Scientist: The target is a DUF4136 domain-containing protein from unclassified Emticicia.

Target sequence: MKKALSFLTVAFLMSACHSIVYTPLKGNYPSDYTIVFNKPADEVMTNIIEYCLKNNISLKVIDRKNGLIMSEPYKINSFTFESPVGIPEDSSARVIVGREKLKNYSYGAELVLTDIVFQVKEEENRTSMTVMLANMVGYIYQKAAYTHMRGMCLKEVRSTGFLEKQIIAGIK

Starting binder: PPKNIIMSDKDFDEFIKQAREAKDDPEKLRKFLEDAKDGKNPSAKGEFKDKSLREIAHLIEFMAGDKDLPIAKQLQ

Structure prediction before any mutation:
Amino acid sequence: MKKALSFLTVAFLMSACHSIVYTPLKGNYPSDYTIVFNKPADEVMTNIIEYCLKNNISLKVIDRKNGLIMSEPYKINSFTFESPVGIPEDSSARVIVGREKLKNYSYGAELVLTDIVFQVKEEENRTSMTVMLANMVGYIYQKAAYTHMRGMCLKEVRSTGFLEKQIIAGIK
Amino acid sequence: PPKNIIMSDKDFDEFIKQAREAKDDPEKLRKFLEDAKDGKNPSAKGEFKDKSLREIAHLIEFMAGDKDLPIAKQLQ
């Protein structure tokens, strides 16, 4: 009797604890953001570099010929989950994560890294600047059933567009 | 695609200890991060291959959970 009861109890608990339930993002999250200036491309490139310097964004690539500026990996400290209607629960968060849930706990992003990419194109007398967050990765500390896991990658991490809009406003 | 970071308790403790020993010396810190990136650190093995030094520094801060190991700002 004791062995049968213990077996049923362990089997039930193991079934209840076995898997992370993943709910994908269903909202629409644009991959890039573009603004147009009535300035030469070289001036826009300089303004981007000055913005990055002032805002502690370390730059990996500056390619004026091809209009490309790329940051070193940049740390983002804000995240949100998606509401049932497919919008960010926190309208001011910079990152939205797909919900990964174990029991009653949803894993938020504990570290998010991204590249910040600027593409500048001059056409006729106008210059477009496109801002993208590329190579975004989120990590969590997972200690449940996974021994030796020091950083578990989140399945889905997207930009909300909040950071890109802040950058555009700061450069404008 | 990014991969999970897996380290035994022994390797992790030694790796974080080495990061703490290097944190206040920029030259030592850069070499430590380079060795981790290049797979030359036995405690890290290949877990940080193909990551930039700044990315590795951020990951160390994260994995250590350590308020006293702010090494990403000390690069460059």

Colleague: Every structure and outcome here is a computed prediction, with no experiment to confirm it.

Scientist: How does H58Y, in the binder's third helix, look for binding?

Colleague: Promising: predicted binding improves, and this becomes the incumbent. Tyrosine rests against the target's Lys75 and Leu113, just as histidine does. Its larger ring may cover their hydrocarbon portions better.

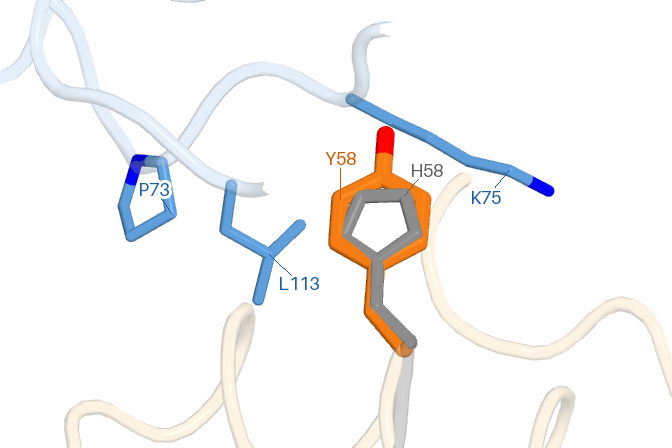
H58Y near target Pro73, Lys75 and Leu113, with the old side chain gray, the new one orange and target residues blue. Here and below, any dashes link polar atoms that lie close in one sampled model; only those that persist from model to model count as bonds in the text.

Scientist: Will R54H+F62L, in the same helix, let the binder engage the target more strongly?

Colleague: No, about as strongly in the model, so neither is kept. Binder position 54 still meets the target's Glu72 and Pro73. Leucine at binder position 62 gives up target Ile140 but retains Glu110, Leu111, Tyr139 and Tyr141, suggesting that this largely hydrophobic patch accepts a smaller nonpolar group.

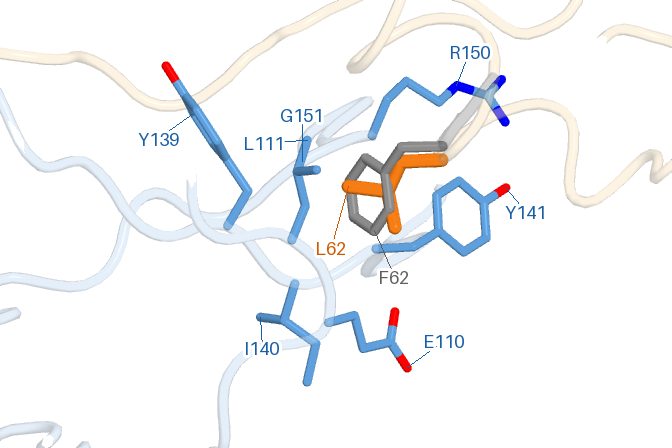
F62L among target Glu110, Leu111, Tyr139, Ile140 and Tyr141.

Scientist: If we make K3F+F62Y, do we lose affinity?

Colleague: Yes, predicted affinity falls sharply. Position 3, in the binder's opening loop, only grazes the target either way. Binder Tyr62 gains hydrogen bonds to target Glu110 and the Tyr141 backbone, but both it and binder Ile5 lose target Tyr139. Accommodating the hydroxyl may disturb the packing, though neither replacement is tested alone.

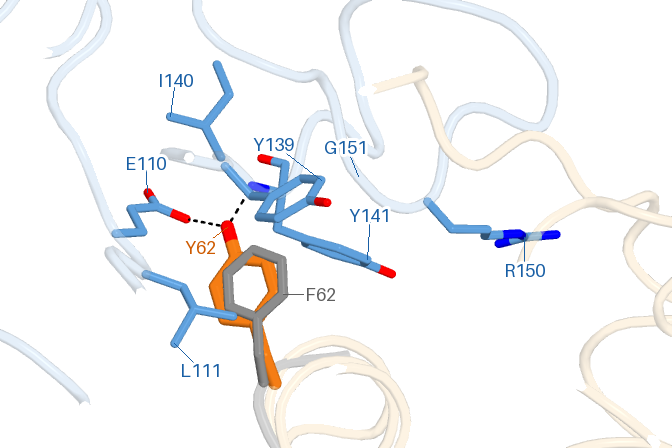
F62Y beside target Glu110, Tyr139 and Tyr141.

Scientist: How does R54H look by itself?

Colleague: Unremarkable, with computed binding about unchanged, so the incumbent stays. Histidine lies against target Glu72 and Pro73 as arginine does, and binder Glu55 gains a hydrogen bond to target Tyr139. A full positive charge seems unnecessary here.

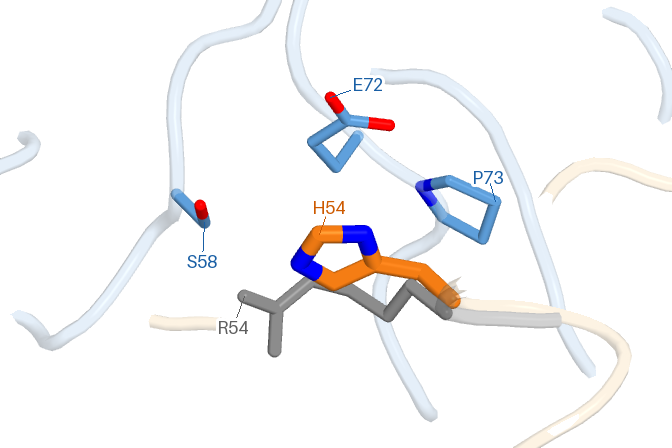
R54H near target Ser58, Glu72 and Pro73.

Scientist: Will I5Y, in the binder's strand, give stronger engagement?

Colleague: No, it is predicted to be far weaker. Binder Ile5 nestles against target Tyr139 and Arg150 while pairing its backbone with Arg150 and Gly151. Tyrosine merely touches Gly151, and the backbone bond from binder Met7 to target His148 also disappears. The bulky ring probably pries the paired strands apart.

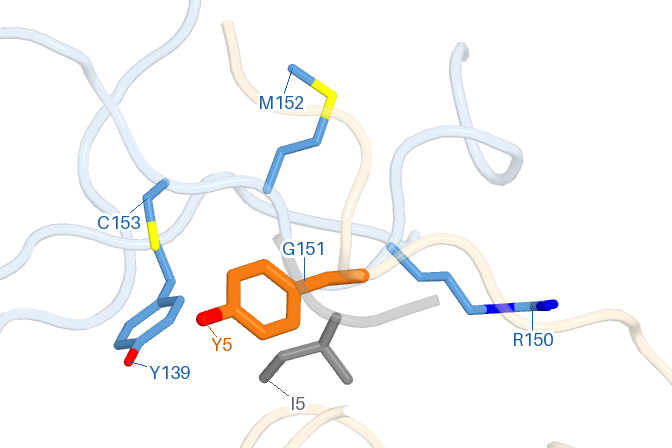
I5Y beside target Tyr139, Arg150 and Gly151.

Scientist: Does I5V+D9Y cost us affinity?

Colleague: Yes, modelled affinity drops steeply. Binder Val5 hardly reaches the target, and backbone pairing is lost. In the binder's first helix, Asp9 forms a salt bridge with target Arg150, which tyrosine trades for contact with target Thr147. The shorter strand side chain, the missing charge or both could be responsible.

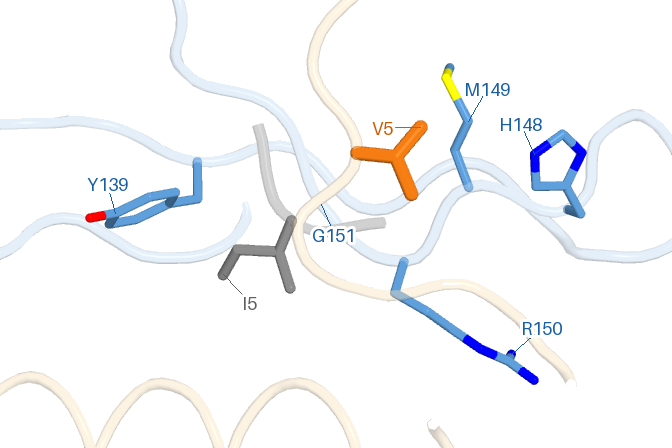
I5V near target Tyr139, Met149, Arg150 and Gly151.

Scientist: How does K3R+L59Y look for binding?

Colleague: Poor; predicted binding deteriorates greatly. Binder position 3 remains peripheral. In the binder's third helix, Leu59 leans on target Tyr139, whereas tyrosine hydrogen-bonds to the backbone of target Arg150. The binder's Ile5 loses Tyr139, and its Met7 and Ser8 lose contacts with Arg150. Crowding by the new ring is plausible, although this round cannot separate the replacements.

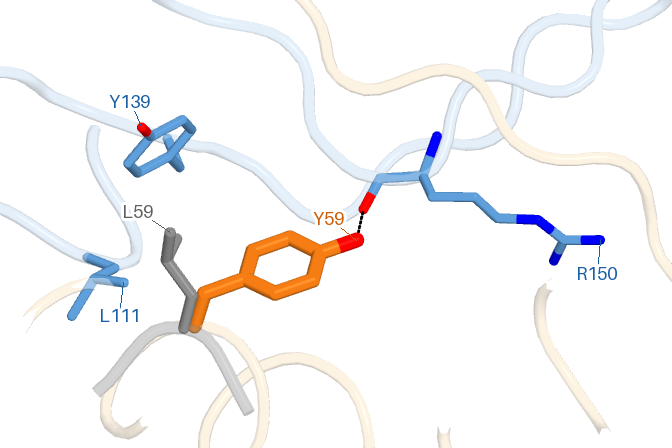
L59Y among target Leu111, Tyr139 and Arg150.

Scientist: Will I6W, in the strand, let the binder hold on more strongly?

Colleague: No, about as strongly by prediction, and it is not adopted. Isoleucine touches target His148, and tryptophan adds Tyr146 and Met149. There appears to be room for bulk, but little reward.

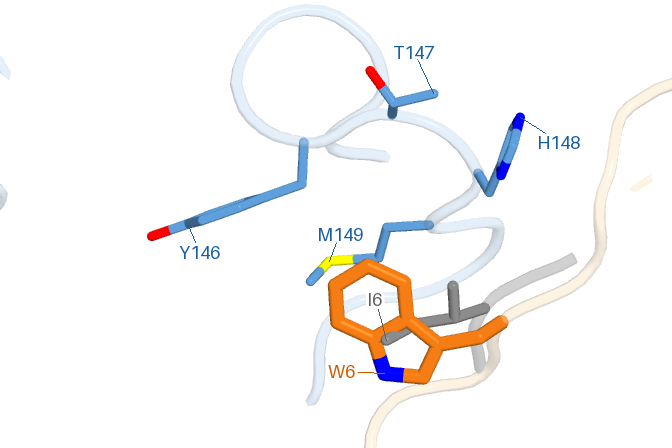
I6W alongside target Tyr146, His148 and Met149.

Scientist: If we make I5L, do we lose affinity?

Colleague: No, predicted affinity is kept, though the incumbent stands. Leucine preserves the contact with target Tyr139 and the backbone bonds to Arg150 and Gly151. Taken with the tyrosine and valine rounds, this suggests that the pairing suits an aliphatic side chain of isoleucine's size.

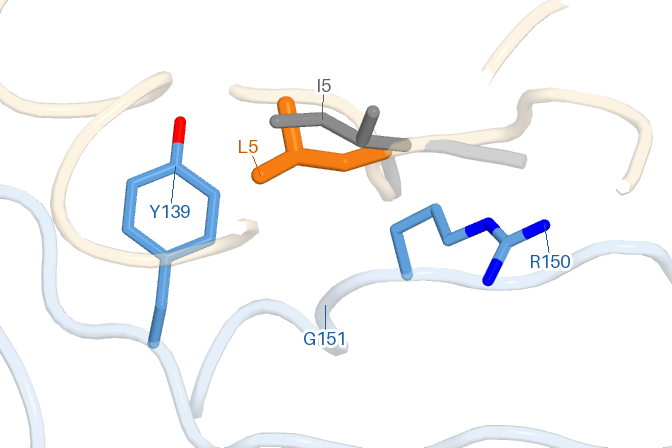
I5L beside target Tyr139, Arg150 and Gly151.

Scientist: How does P2L, in the binder's opening loop, look?

Colleague: Unremarkable, with expected binding much the same, so proline stays. Leucine keeps target Cys153 and exchanges Val137 for Lys155, apparently an even trade.

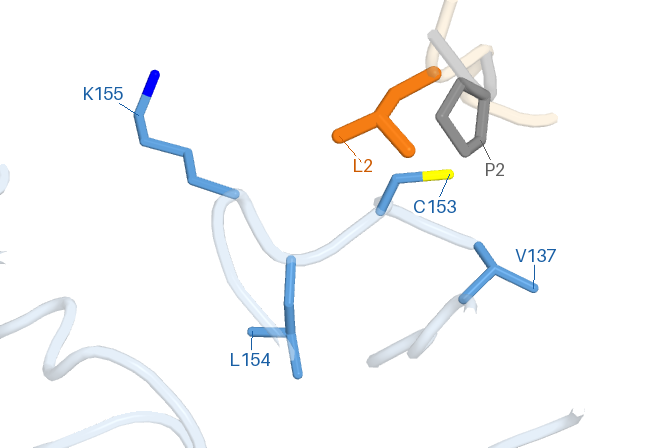
P2L near target Val137, Cys153 and Lys155.

Scientist: Will F12P, in the first helix, strengthen engagement?

Colleague: No, predicted engagement is much weaker. Binder Phe12 lies against target Arg150, while the proline variant cannot be placed reliably on the target. Proline removes the aromatic face and a backbone hydrogen-bond donor, so it may damage both the contact and the helix.

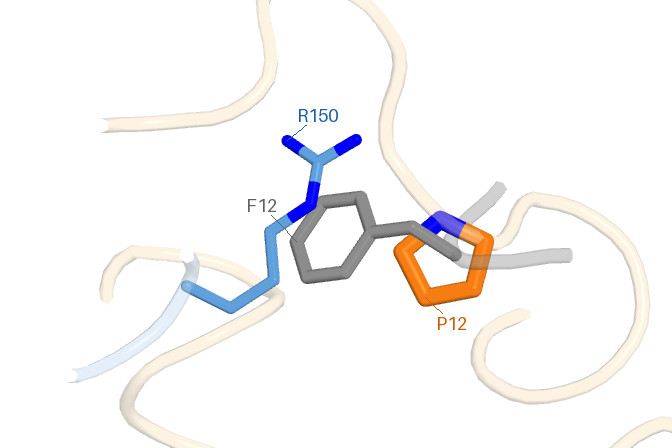
F12P overlaid on the earlier design's pose, with target Arg150.

Scientist: With E55R, in the third helix, do we lose affinity?

Colleague: Yes, computed affinity falls a long way. Binder Glu55 sits against target Pro73 and Leu113. With arginine the binding arrangement is uncertain, so I can only suggest that a longer, positive side chain fits poorly there.

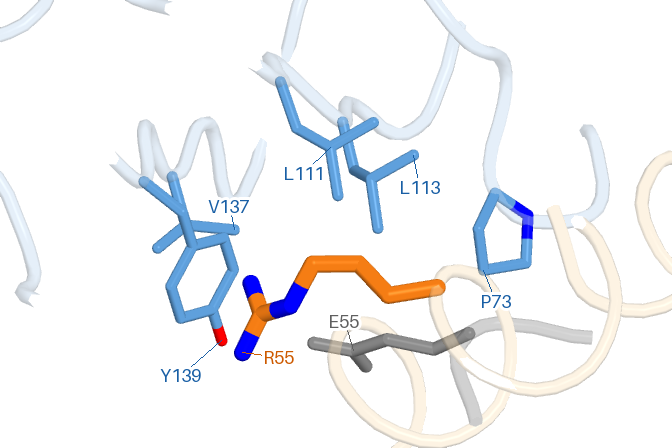
E55R overlaid on the earlier design's pose, near target Pro73, Leu113 and Tyr139.

Scientist: How does P1M+K51M, both in binder loops, look for binding?

Colleague: Promising: predicted binding improves, and both join H58Y in the incumbent. Binder position 1 has no lasting contact either way. Binder Lys51 hydrogen-bonds to target Tyr139, which methionine only brushes, so local contacts don't explain the gain, and neither replacement can take sole credit. The opening loop does find new partners: binder Pro2 gains target Leu154, while binder Asn4 leaves target Met149 and Met152 for Cys17 and moves its hydrogen bond from the backbone of target Cys153 to that of Leu154.

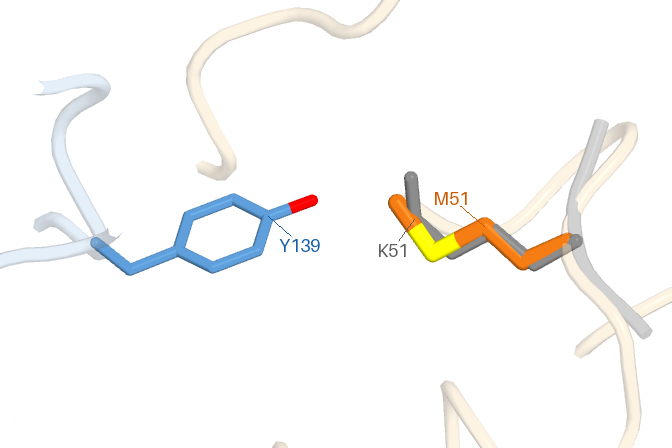
K51M beside target Tyr139.

Scientist: Will N4L+D9R let the binder engage more strongly?

Colleague: No, far less strongly in the prediction, and no dependable placement emerges. Leucine cannot make binder Asn4's side-chain hydrogen bond to target Leu154. In the incumbent, Asp9 pairs its backbone with target His148 and forms a salt bridge with Arg150, so arginine would bring like charges together. Either change could matter.

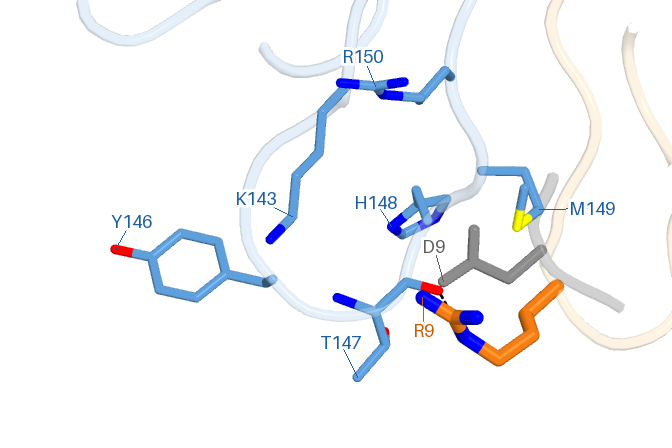
D9R near target His148 and Arg150.

Scientist: If we make N4F, do we lose affinity?

Colleague: Yes, predicted affinity falls substantially. Phenylalanine touches target Met14, Cys17 and Cys153 but forfeits the hydrogen bond to Leu154. Binder Pro2 also loses target Val137 and Leu154, and binder Ile6 loses target Cys17. Asparagine's small amide probably positions the loop in a way that a hydrophobic ring cannot.

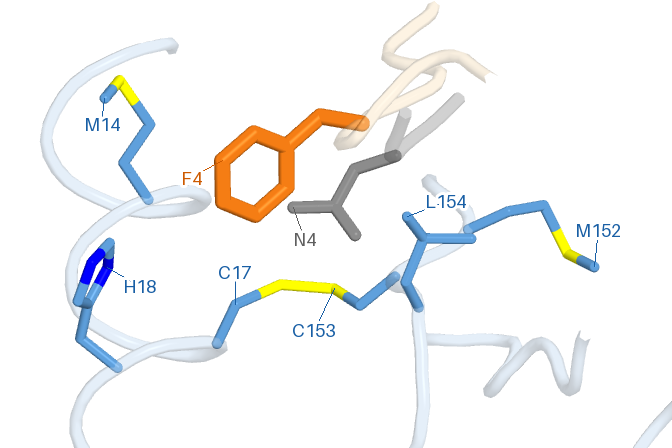
N4F among target Met14, Cys17, Cys153 and Leu154.

Scientist: Which design is best overall?

Colleague: It is P1M+K51M+H58Y, predicted to bind far better than the start, with a confidently modelled interface.

Final binder: MPKNIIMSDKDFDEFIKQAREAKDDPEKLRKFLEDAKDGKNPSAKGEFKDMSLREIAYLIEFMAGDKDLPIAKQLQ

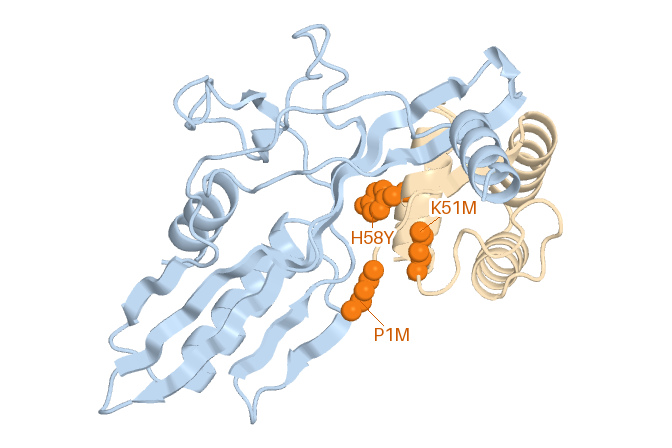
The final complex, with the target pale blue, the binder pale orange and the P1M+K51M+H58Y side chains as orange spheres.

Scientist: What does this target want from a binder?

Colleague: The predictions favor a paired strand supported by helices. In the final design, binder Ile5, Met7 and Asp9 make backbone bonds to target Met152, Arg150 and His148 respectively, a pairing shifted from the start. Isoleucine or, in the earlier pairing, leucine suits binder position 5, and a small hydrogen-bonding side chain appears to suit position 4. Around target Arg150, the binder supplies acidic Asp9 and Asp13 and aromatic Phe12.

On the binder's third helix, the predictions favor tyrosine at 58 against target Lys75 and Leu113, glutamate over arginine at 55, and probably nonpolar side chains at 59 and 62 against target Leu111 and Tyr139. Methionines at binder positions 1 and 51 are favored as a pair.

They disfavor aromatic rings at binder positions 4 and 5 and proline at 12. Tyrosine at 59 or 62, valine at 5 and losing the acid at 9 also look risky, though that evidence comes only from paired replacements.